The starting design is a 68-residue minibinder with a helix and three strands, and it sits with its strands against those of its target, a YceI family protein from Saprospiraceae. No binding data exist here; every structure and outcome is a computed prediction.

Target: MIKLVSIVLLFAMALTKANGQGNIFSTQTGTISFISEAPLEIISATSKKMEGVIDATALSFAFAVGIRTFEGFNNGLQQQHFYENYLETDKYPTATYSGKIIEHVDLTKPGTYQVRAKGQLNIHGRSKERILKVELISTGSEIKVSATFLVPLVDHQIEVPRIVNQKIAQEISVAVHGTLTLAVKP

Starting design: MTEEEKKEIKKLAKKAIKEQFGEDLDGEEADVKIFSFNDNGTENVLVALIYWPDDGPYVFLFEIKLEV

Here is the predicted structure of the unmutated complex.
Amino acid sequence: MIKLVSIVLLFAMALTKANGQGNIFSTQTGTISFISEAPLEIISATSKKMEGVIDATALSFAFAVGIRTFEGFNNGLQQQHFYENYLETDKYPTATYSGKIIEHVDLTKPGTYQVRAKGQLNIHGRSKERILKVELISTGSEIKVSATFLVPLVDHQIEVPRIVNQKIAQEISVAVHGTLTLAVKP
Amino acid sequence: MTEEEKKEIKKLAKKAIKEQFGEDLDGEEADVKIFSFNDNGTENVLVALIYWPDDGPYVFLFEIKLEV
Repeated sequence: MIKLVSIVLLFAMALTKANGQGNIFSTQTGTISFISEAPLEIISATSKKMEGVIDATALSFAFAVGIRTFEGFNNGLQQQHFYENYLETDKYPTATYSGKIIEHVDLTKPGTYQVRAKGQLNIHGRSKERILKVELISTGSEIKVSATFLVPLVDHQIEVPRIVNQKIAQEISVAVHGTLTLAVKP
Repeated sequence: MTEEEKKEIKKLAKKAIKEQFGEDLDGEEADVKIFSFNDNGTENVLVALIYWPDDGPYVFLFEIKLEV
């Protein structure tokens, strides 16, 4: 049973009727990598299945990734611990980031834009507001996004047992890369 | 998320758009992307609804809280 509690609406319009131009960009194949640099071990993993939408008119966005799409751990036991014990993916299968671009830029115009995204970062069922520096490179029909930032585990109530705390960093370095293309009618 | 849940969320999204913006999307084809997540014990969805009227595509990007 689904009950509506509240709605936060981010509204955008694309007026591109004459030649099919739009201002809605999306991807299903963005890349997220993380690195945990701890005294006893460096751990990294990558997902190539980040989904995202940018509304270039409203300057709003939403991105999501399934935690179980991260691969490239040192071994399968480490991957299992990451999914089951640290992020509890049965309860919290996704991480999300949604919000607005602070600067008033025209992303439909080709160029390189250094902007700040302001949004809610939800990991492990806990949201924190983050302002992230983002590079956006637009061709007019594509937007390439890249960002690097730190995620403190404590911000998202991710607990690491003491016996492994020298193998897992308390702050995780995250790198995001993606190419968003104009949305087309299915 | 089940197909029944996706259908219900799409219905709620169209209802919310009608109430907030006066746009009646009943019967309109729409591409709906739904990203479910839990926040402090409350289930939420991020919805991107793209629809294709004659005057071009429009998107509604918003959150729905699913529990009381």

On the binder's first strand, F35 lies against target E51 and A64, and F37 against target T96 and N122. Binder N38, D39 and N40 hydrogen bond to target N122, S127 and G125, respectively. The other strands contribute L46, I50, V59 and L61, while the binder's W52 reaches the target's C-terminal tail. Each round makes substitutions in the reference, the best design so far, and is compared with it.

Is the W52Y variant predicted to gain or lose affinity? Likely neither. In this binder loop, tryptophan covers target A183 through P186. Tyrosine gives up A183 but keeps V184, K185 and P186, and binder F21 picks up target M13. A smaller aromatic ring seems adequate for the tail, but the starting design stays the reference.

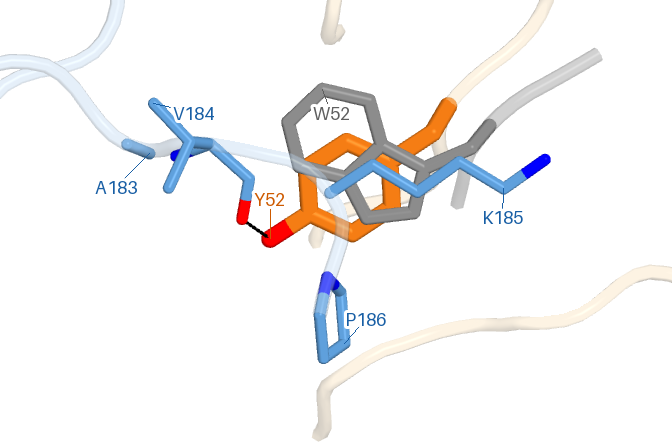
W52Y beside target A183 to P186, with the old side chain in gray, the new one in orange and target residues in blue. Throughout, dashed lines are the polar contacts of just the one model drawn; the discussion ignores those that don't recur across predictions.

Is V59W+K65T+L66Q neutral for binding? No, it's predicted to be highly detrimental. Binder V59, on the third strand, had touched target I24 and D55, while K65 only grazed target S6 and L66 had no stable partner. The variant can't be placed reliably on the target. Tryptophan may be too bulky for the valine's spot, though any of the three substitutions could be responsible.

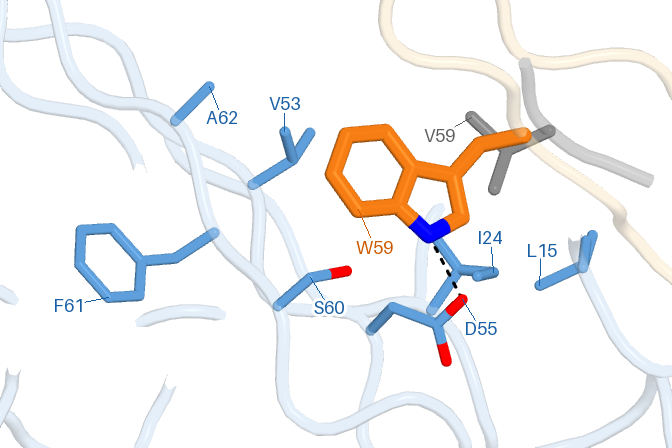
V59W among target residues including I24, V53 and D55.

Does N38T cost us anything in binding? No, predicted binding holds. Like asparagine, threonine rests against target Y92 and keeps the backbone hydrogen bond to target N122. Elsewhere, binder I9 meets target I2 and binder K33 forms a salt bridge with target E51, with no clear net benefit. The reference is unchanged.

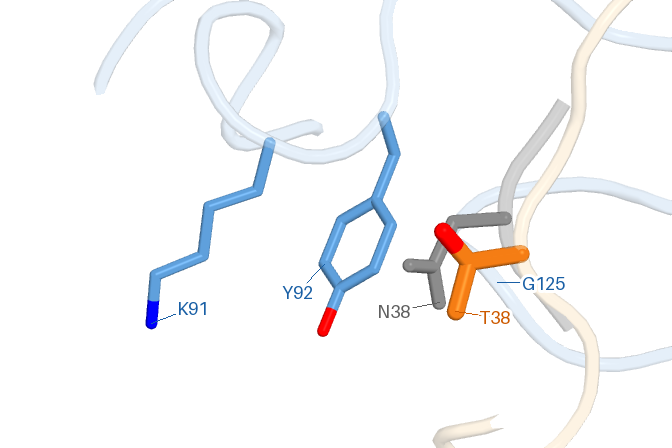
N38T with target K91, Y92 and G125.

Is N38S predicted to gain or lose affinity? Neither; it is expected to hold. Serine also preserves the contacts with target Y92 and N122, although binder W52 slips off target A183. A bond made through the backbone needs no particular side chain, which may be why both small polar replacements are tolerated. We keep the asparagine.

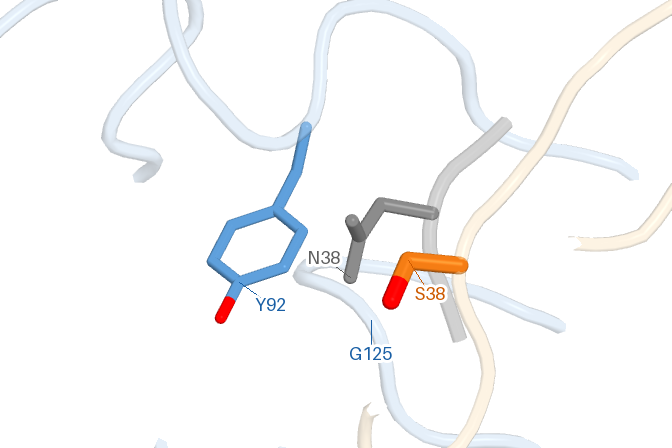
N38S with target Y92 and G125.

Is L12I+N38E+E67D a neutral change? No, the model finds it detrimental. Binder L12, in the helix, had no lasting target contact, and loop residue E67 only brushed target V5. With no dependable bound structure for the variant, new contacts can't be read. A longer, charged side chain might suit position 38 less well than the small neutral ones, but this round doesn't isolate it.

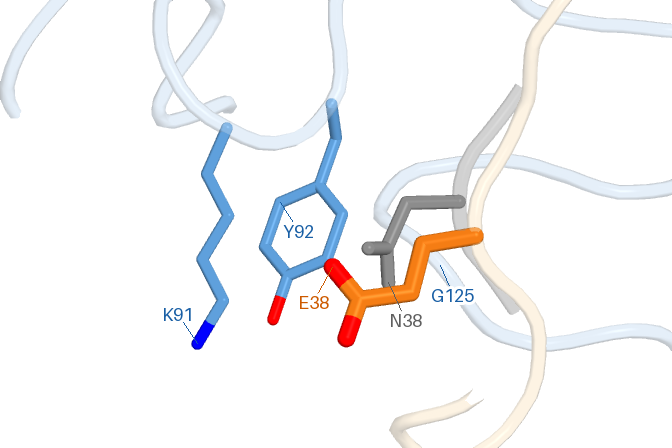
N38E with target K91, Y92 and G125.

Does S36P cost any binding? No, it gains predicted binding and becomes the reference. Serine, in the binder's first strand, hardly reached target T94, whereas proline makes a backbone hydrogen bond to it. Proline has no amide hydrogen to donate, so its carbonyl must be the acceptor. Its ring restricts the backbone and plausibly holds the strand in a shape that suits the bond.

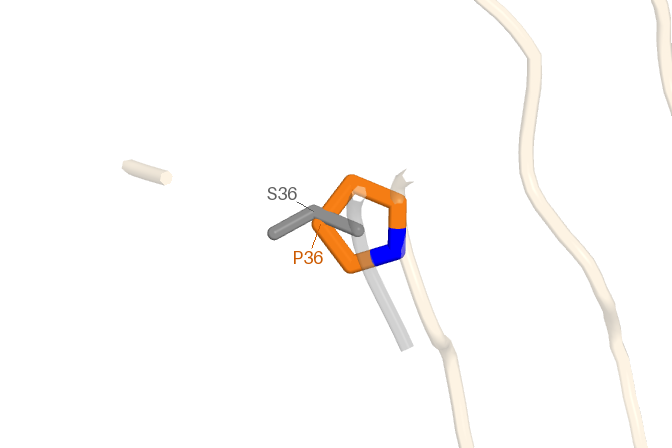
S36P, with no target residue near enough to be drawn.

Is the F35W variant expected to gain or lose affinity? Expected to gain, and by a lot. Tryptophan keeps the phenylalanine's contacts with target E51 and A64 and adds a hydrogen bond to E51. The indole offers both a broad face and an NH donor, an apparently good match for a patch with an alanine beside a glutamate. The reference now carries F35W+S36P.

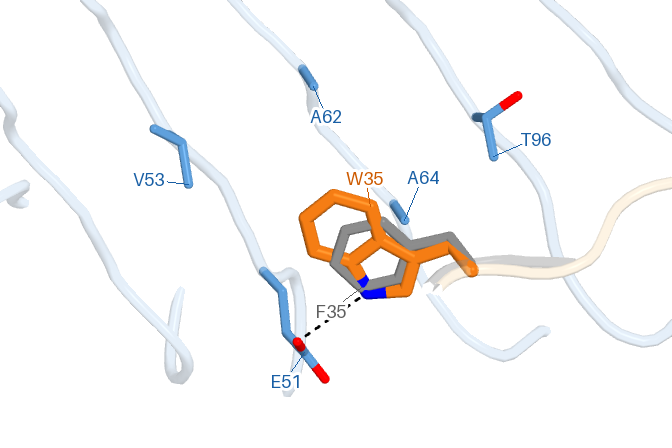
F35W with target E51, V53, A62, A64 and T96.

Is L61Y neutral as far as binding goes? No, it's predicted to be very detrimental. In the current reference, this third-strand leucine nestles against target V53, S60 and F61. Tyrosine trades V53 for A62 and hydrogen bonds to the backbone of S60. Binder I50 picks up target V53, but binder L46 loses target A62 and S98. The larger ring probably disturbs the neighboring packing more than a hydrogen bond can repay.

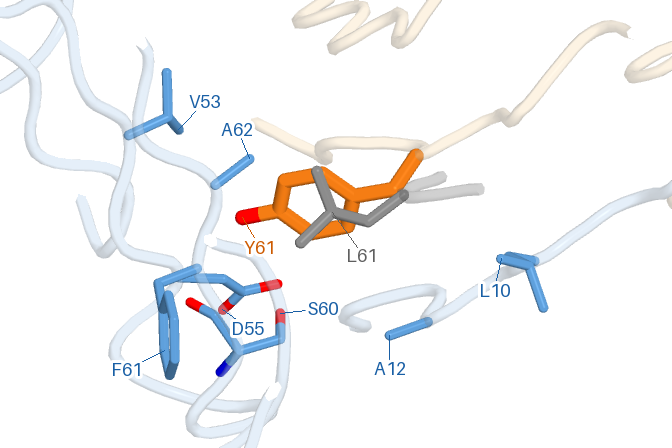
L61Y among target residues including V53, S60, F61 and A62.

Does L61R cost us binding? Yes, a great deal of predicted binding is lost. Arginine touches and hydrogen bonds to target S60 but abandons target V53 and F61. Together with the tyrosine result, this suggests that the site prefers a compact, nonpolar side chain to a longer one with a polar tip. Leucine stays.

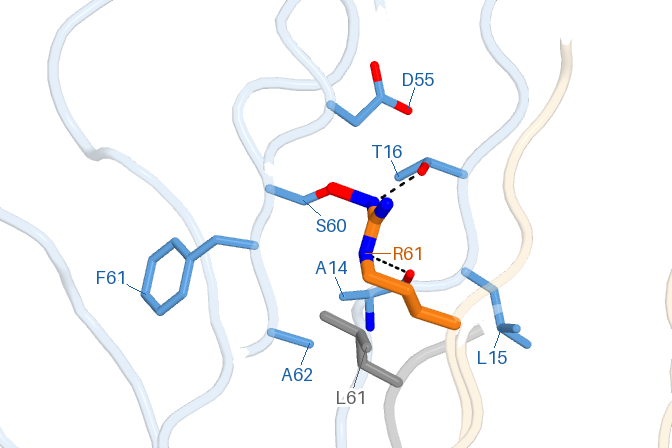
L61R among target residues including D55, S60, F61 and A62.

Is E43P predicted to gain or lose affinity? Likely to lose. Neither side chain at this second-strand position engages the target consistently. Elsewhere, binder Y58 gains contact with target M13 and A14, and binder L61 forms a backbone hydrogen bond with target F11, so the contacts don't explain the loss. Proline may strain the binder's own sheet here.

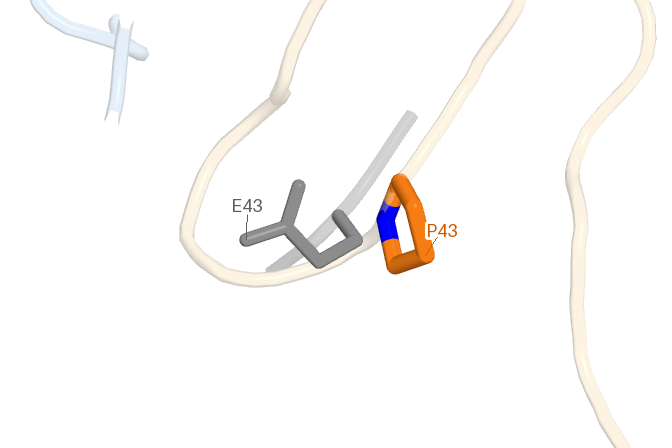
E43P, with no target residue within drawing range.

Is F37G a neutral change? No, it's computed to be severely detrimental. The binder's phenylalanine lay across target T96 and N122, and glycine holds neither. Binder D39 also loses a hydrogen bond to target S127, and binder L46 lets go of target A62 and S98. New contacts from binder Y58, L61 and L66 don't compensate. The ring appears to support the surrounding interface, and glycine's flexibility may loosen the strand too.

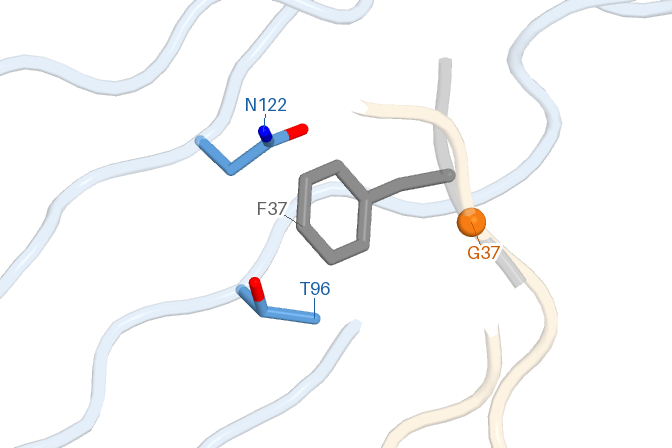
F37G with target T96 and N122.

Does V59T cost anything? Yes, predicted binding drops sharply. Threonine is nearly valine's shape, still touches target I24 and now hydrogen bonds to target D55, while binder P57 gains target Q21. The contacts alone give little sign of trouble. One possibility is that burying a hydroxyl where a methyl group sat costs more than the new bond returns.

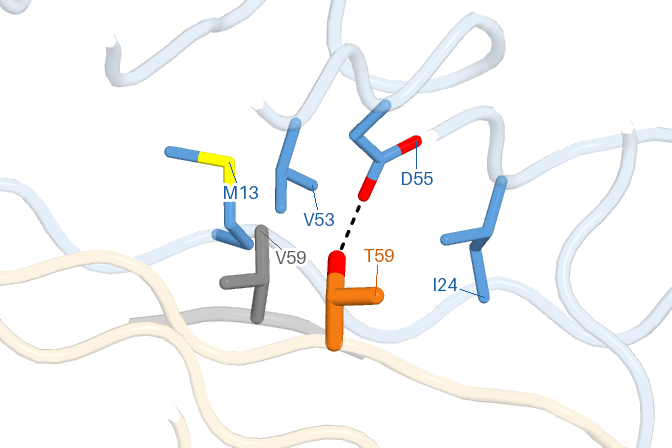
V59T with target M13, I24, V53 and D55.

Is the F37I+N40D+L49N variant expected to gain or lose affinity? Expected to lose heavily. In the reference, binder F37 covers target T96 and N122, loop residue N40 hydrogen bonds to target G125 and R126, and second-strand L49 has no regular target partner. The model finds no convincing placement for the variant. Losing the ring at 37 is a reasonable suspect after F37G, but the other substitutions may share the blame.

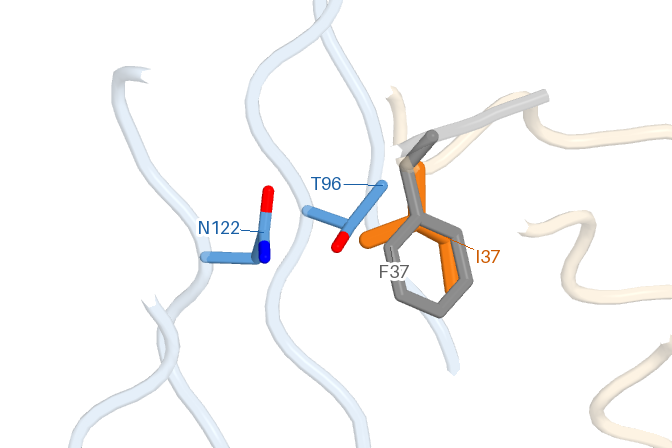
F37I with target T96 and N122, the variant superimposed on the reference pose.

Is A30T+K33F+L61I neutral for binding? No, it's predicted to be beneficial, and all three substitutions enter the reference. On the first strand, K33 only skimmed target Q28, whereas phenylalanine settles against target S26, E51 and V53. Binder I61 keeps target S60 and F61 but gives up V53, loop residue T30 makes a faint new contact with target P186, and binder W35 extends to target A62. The added aromatic packing is an appealing explanation, though no substitution here is tested alone.

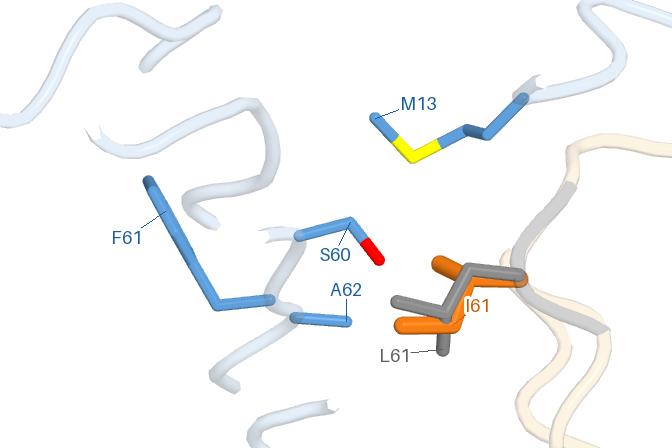
L61I with target M13, S60, F61 and A62, the earlier binder superimposed on the variant's pose.

Does A16L+P57A+I64F cost us binding? No, modelled binding holds. In the binder's helix, L16 now reaches target V8, and third-strand F64 leans on target L4 and V8, where isoleucine only grazed V8 and L9. Loop residue A57 retains proline's contact with target I24, and binder I50 gains target A183. Extra hydrophobic contact near the target's N-terminus brings no evident net gain, so the reference stands.

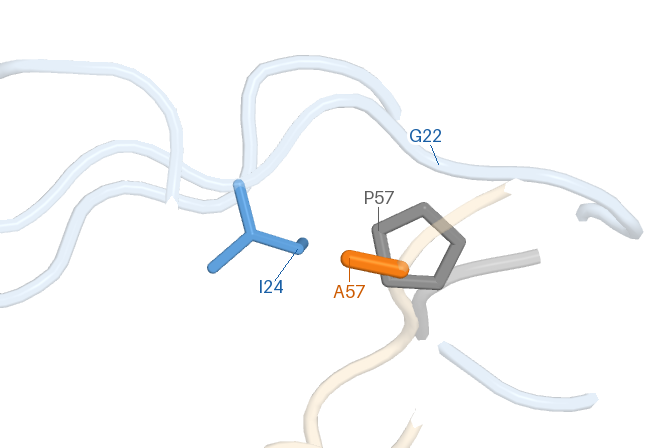
P57A with target G22 and I24.

Is A16Y+W35F+I64Y predicted to gain or lose affinity? Predicted to lose. Neither binder tyrosine finds a stable target contact. Returning to phenylalanine at 35 keeps the packing against target E51 and A64 but loses the E51 hydrogen bond and the A62 contact, while binder E63 gains a hydrogen bond to target S98. The decline fits the earlier benefit of F35W, although the tyrosines could contribute.

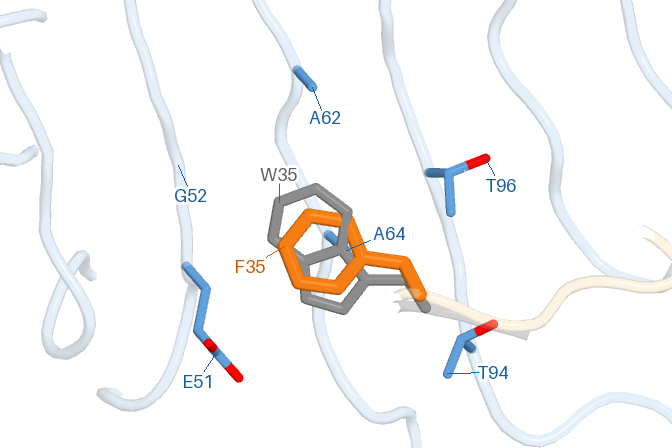
W35F among target residues including E51, A62 and A64.

Is E29P+N40D+P57A a neutral change? No, it's predicted to be strongly detrimental. In a binder loop, E29 had rested against target K185 and P186, and proline loses both, though neighboring T30 moves closer to P186. Binder A57 only brushes target T16, G22 and I24. Binder D40 keeps the backbone bond to target G125 and adds a salt bridge with target R126, which doesn't rescue the combination. P57A was tolerated in other company, so suspicion leans toward the other substitutions, without settling on either.

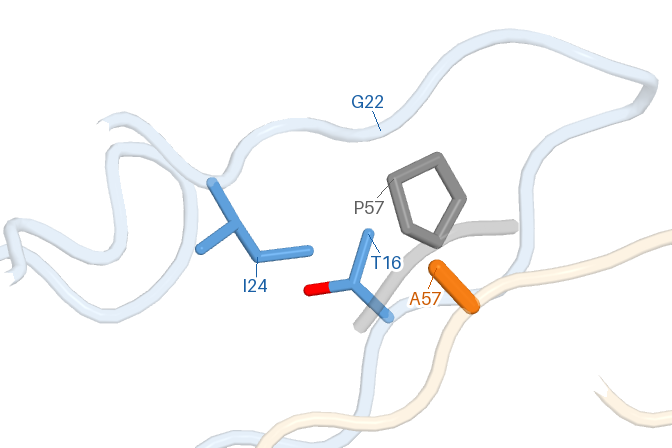
P57A with target T16, G22 and I24.

The best design overall carries A30T+K33F+F35W+S36P+L61I. It is predicted to bind far better than the start, and its interface is modelled with confidence.

Final design: MTEEEKKEIKKLAKKAIKEQFGEDLDGEETDVFIWPFNDNGTENVLVALIYWPDDGPYVFIFEIKLEV

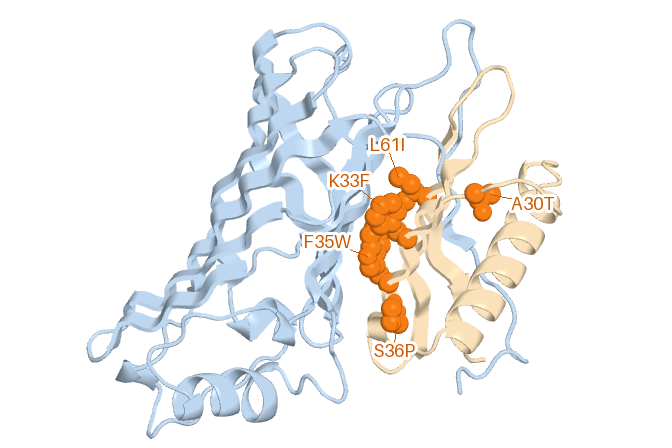
The final complex, with the target in pale blue, the binder in pale orange and side chains that differ from the start as orange spheres.

The predictions favor a binder whose first strand combines aromatic packing with backbone hydrogen bonds. They favor tryptophan at 35 to cover target A62 and A64 and bond to E51, proline at 36 by target T94, and phenylalanine at 37 over target T96 and N122. Phenylalanine at 33 fits against target S26, E51 and V53, though its support comes from a combined change. Position 38 accepts asparagine, serine or threonine, and 52 accepts tryptophan or tyrosine against the target's tail.

On the binder's third strand, the predictions favor compact, nonpolar side chains: valine at 59 beside target I24 and D55, and leucine or isoleucine at 61 against target S60 and F61. They argue against threonine at 59, tyrosine or arginine at 61, glycine at 37 and proline at 43. An extra hydrogen bond looks worthwhile where the existing packing survives, as at 35, but a poor trade where it adds polarity to the hydrophobic contacts at 59 and 61.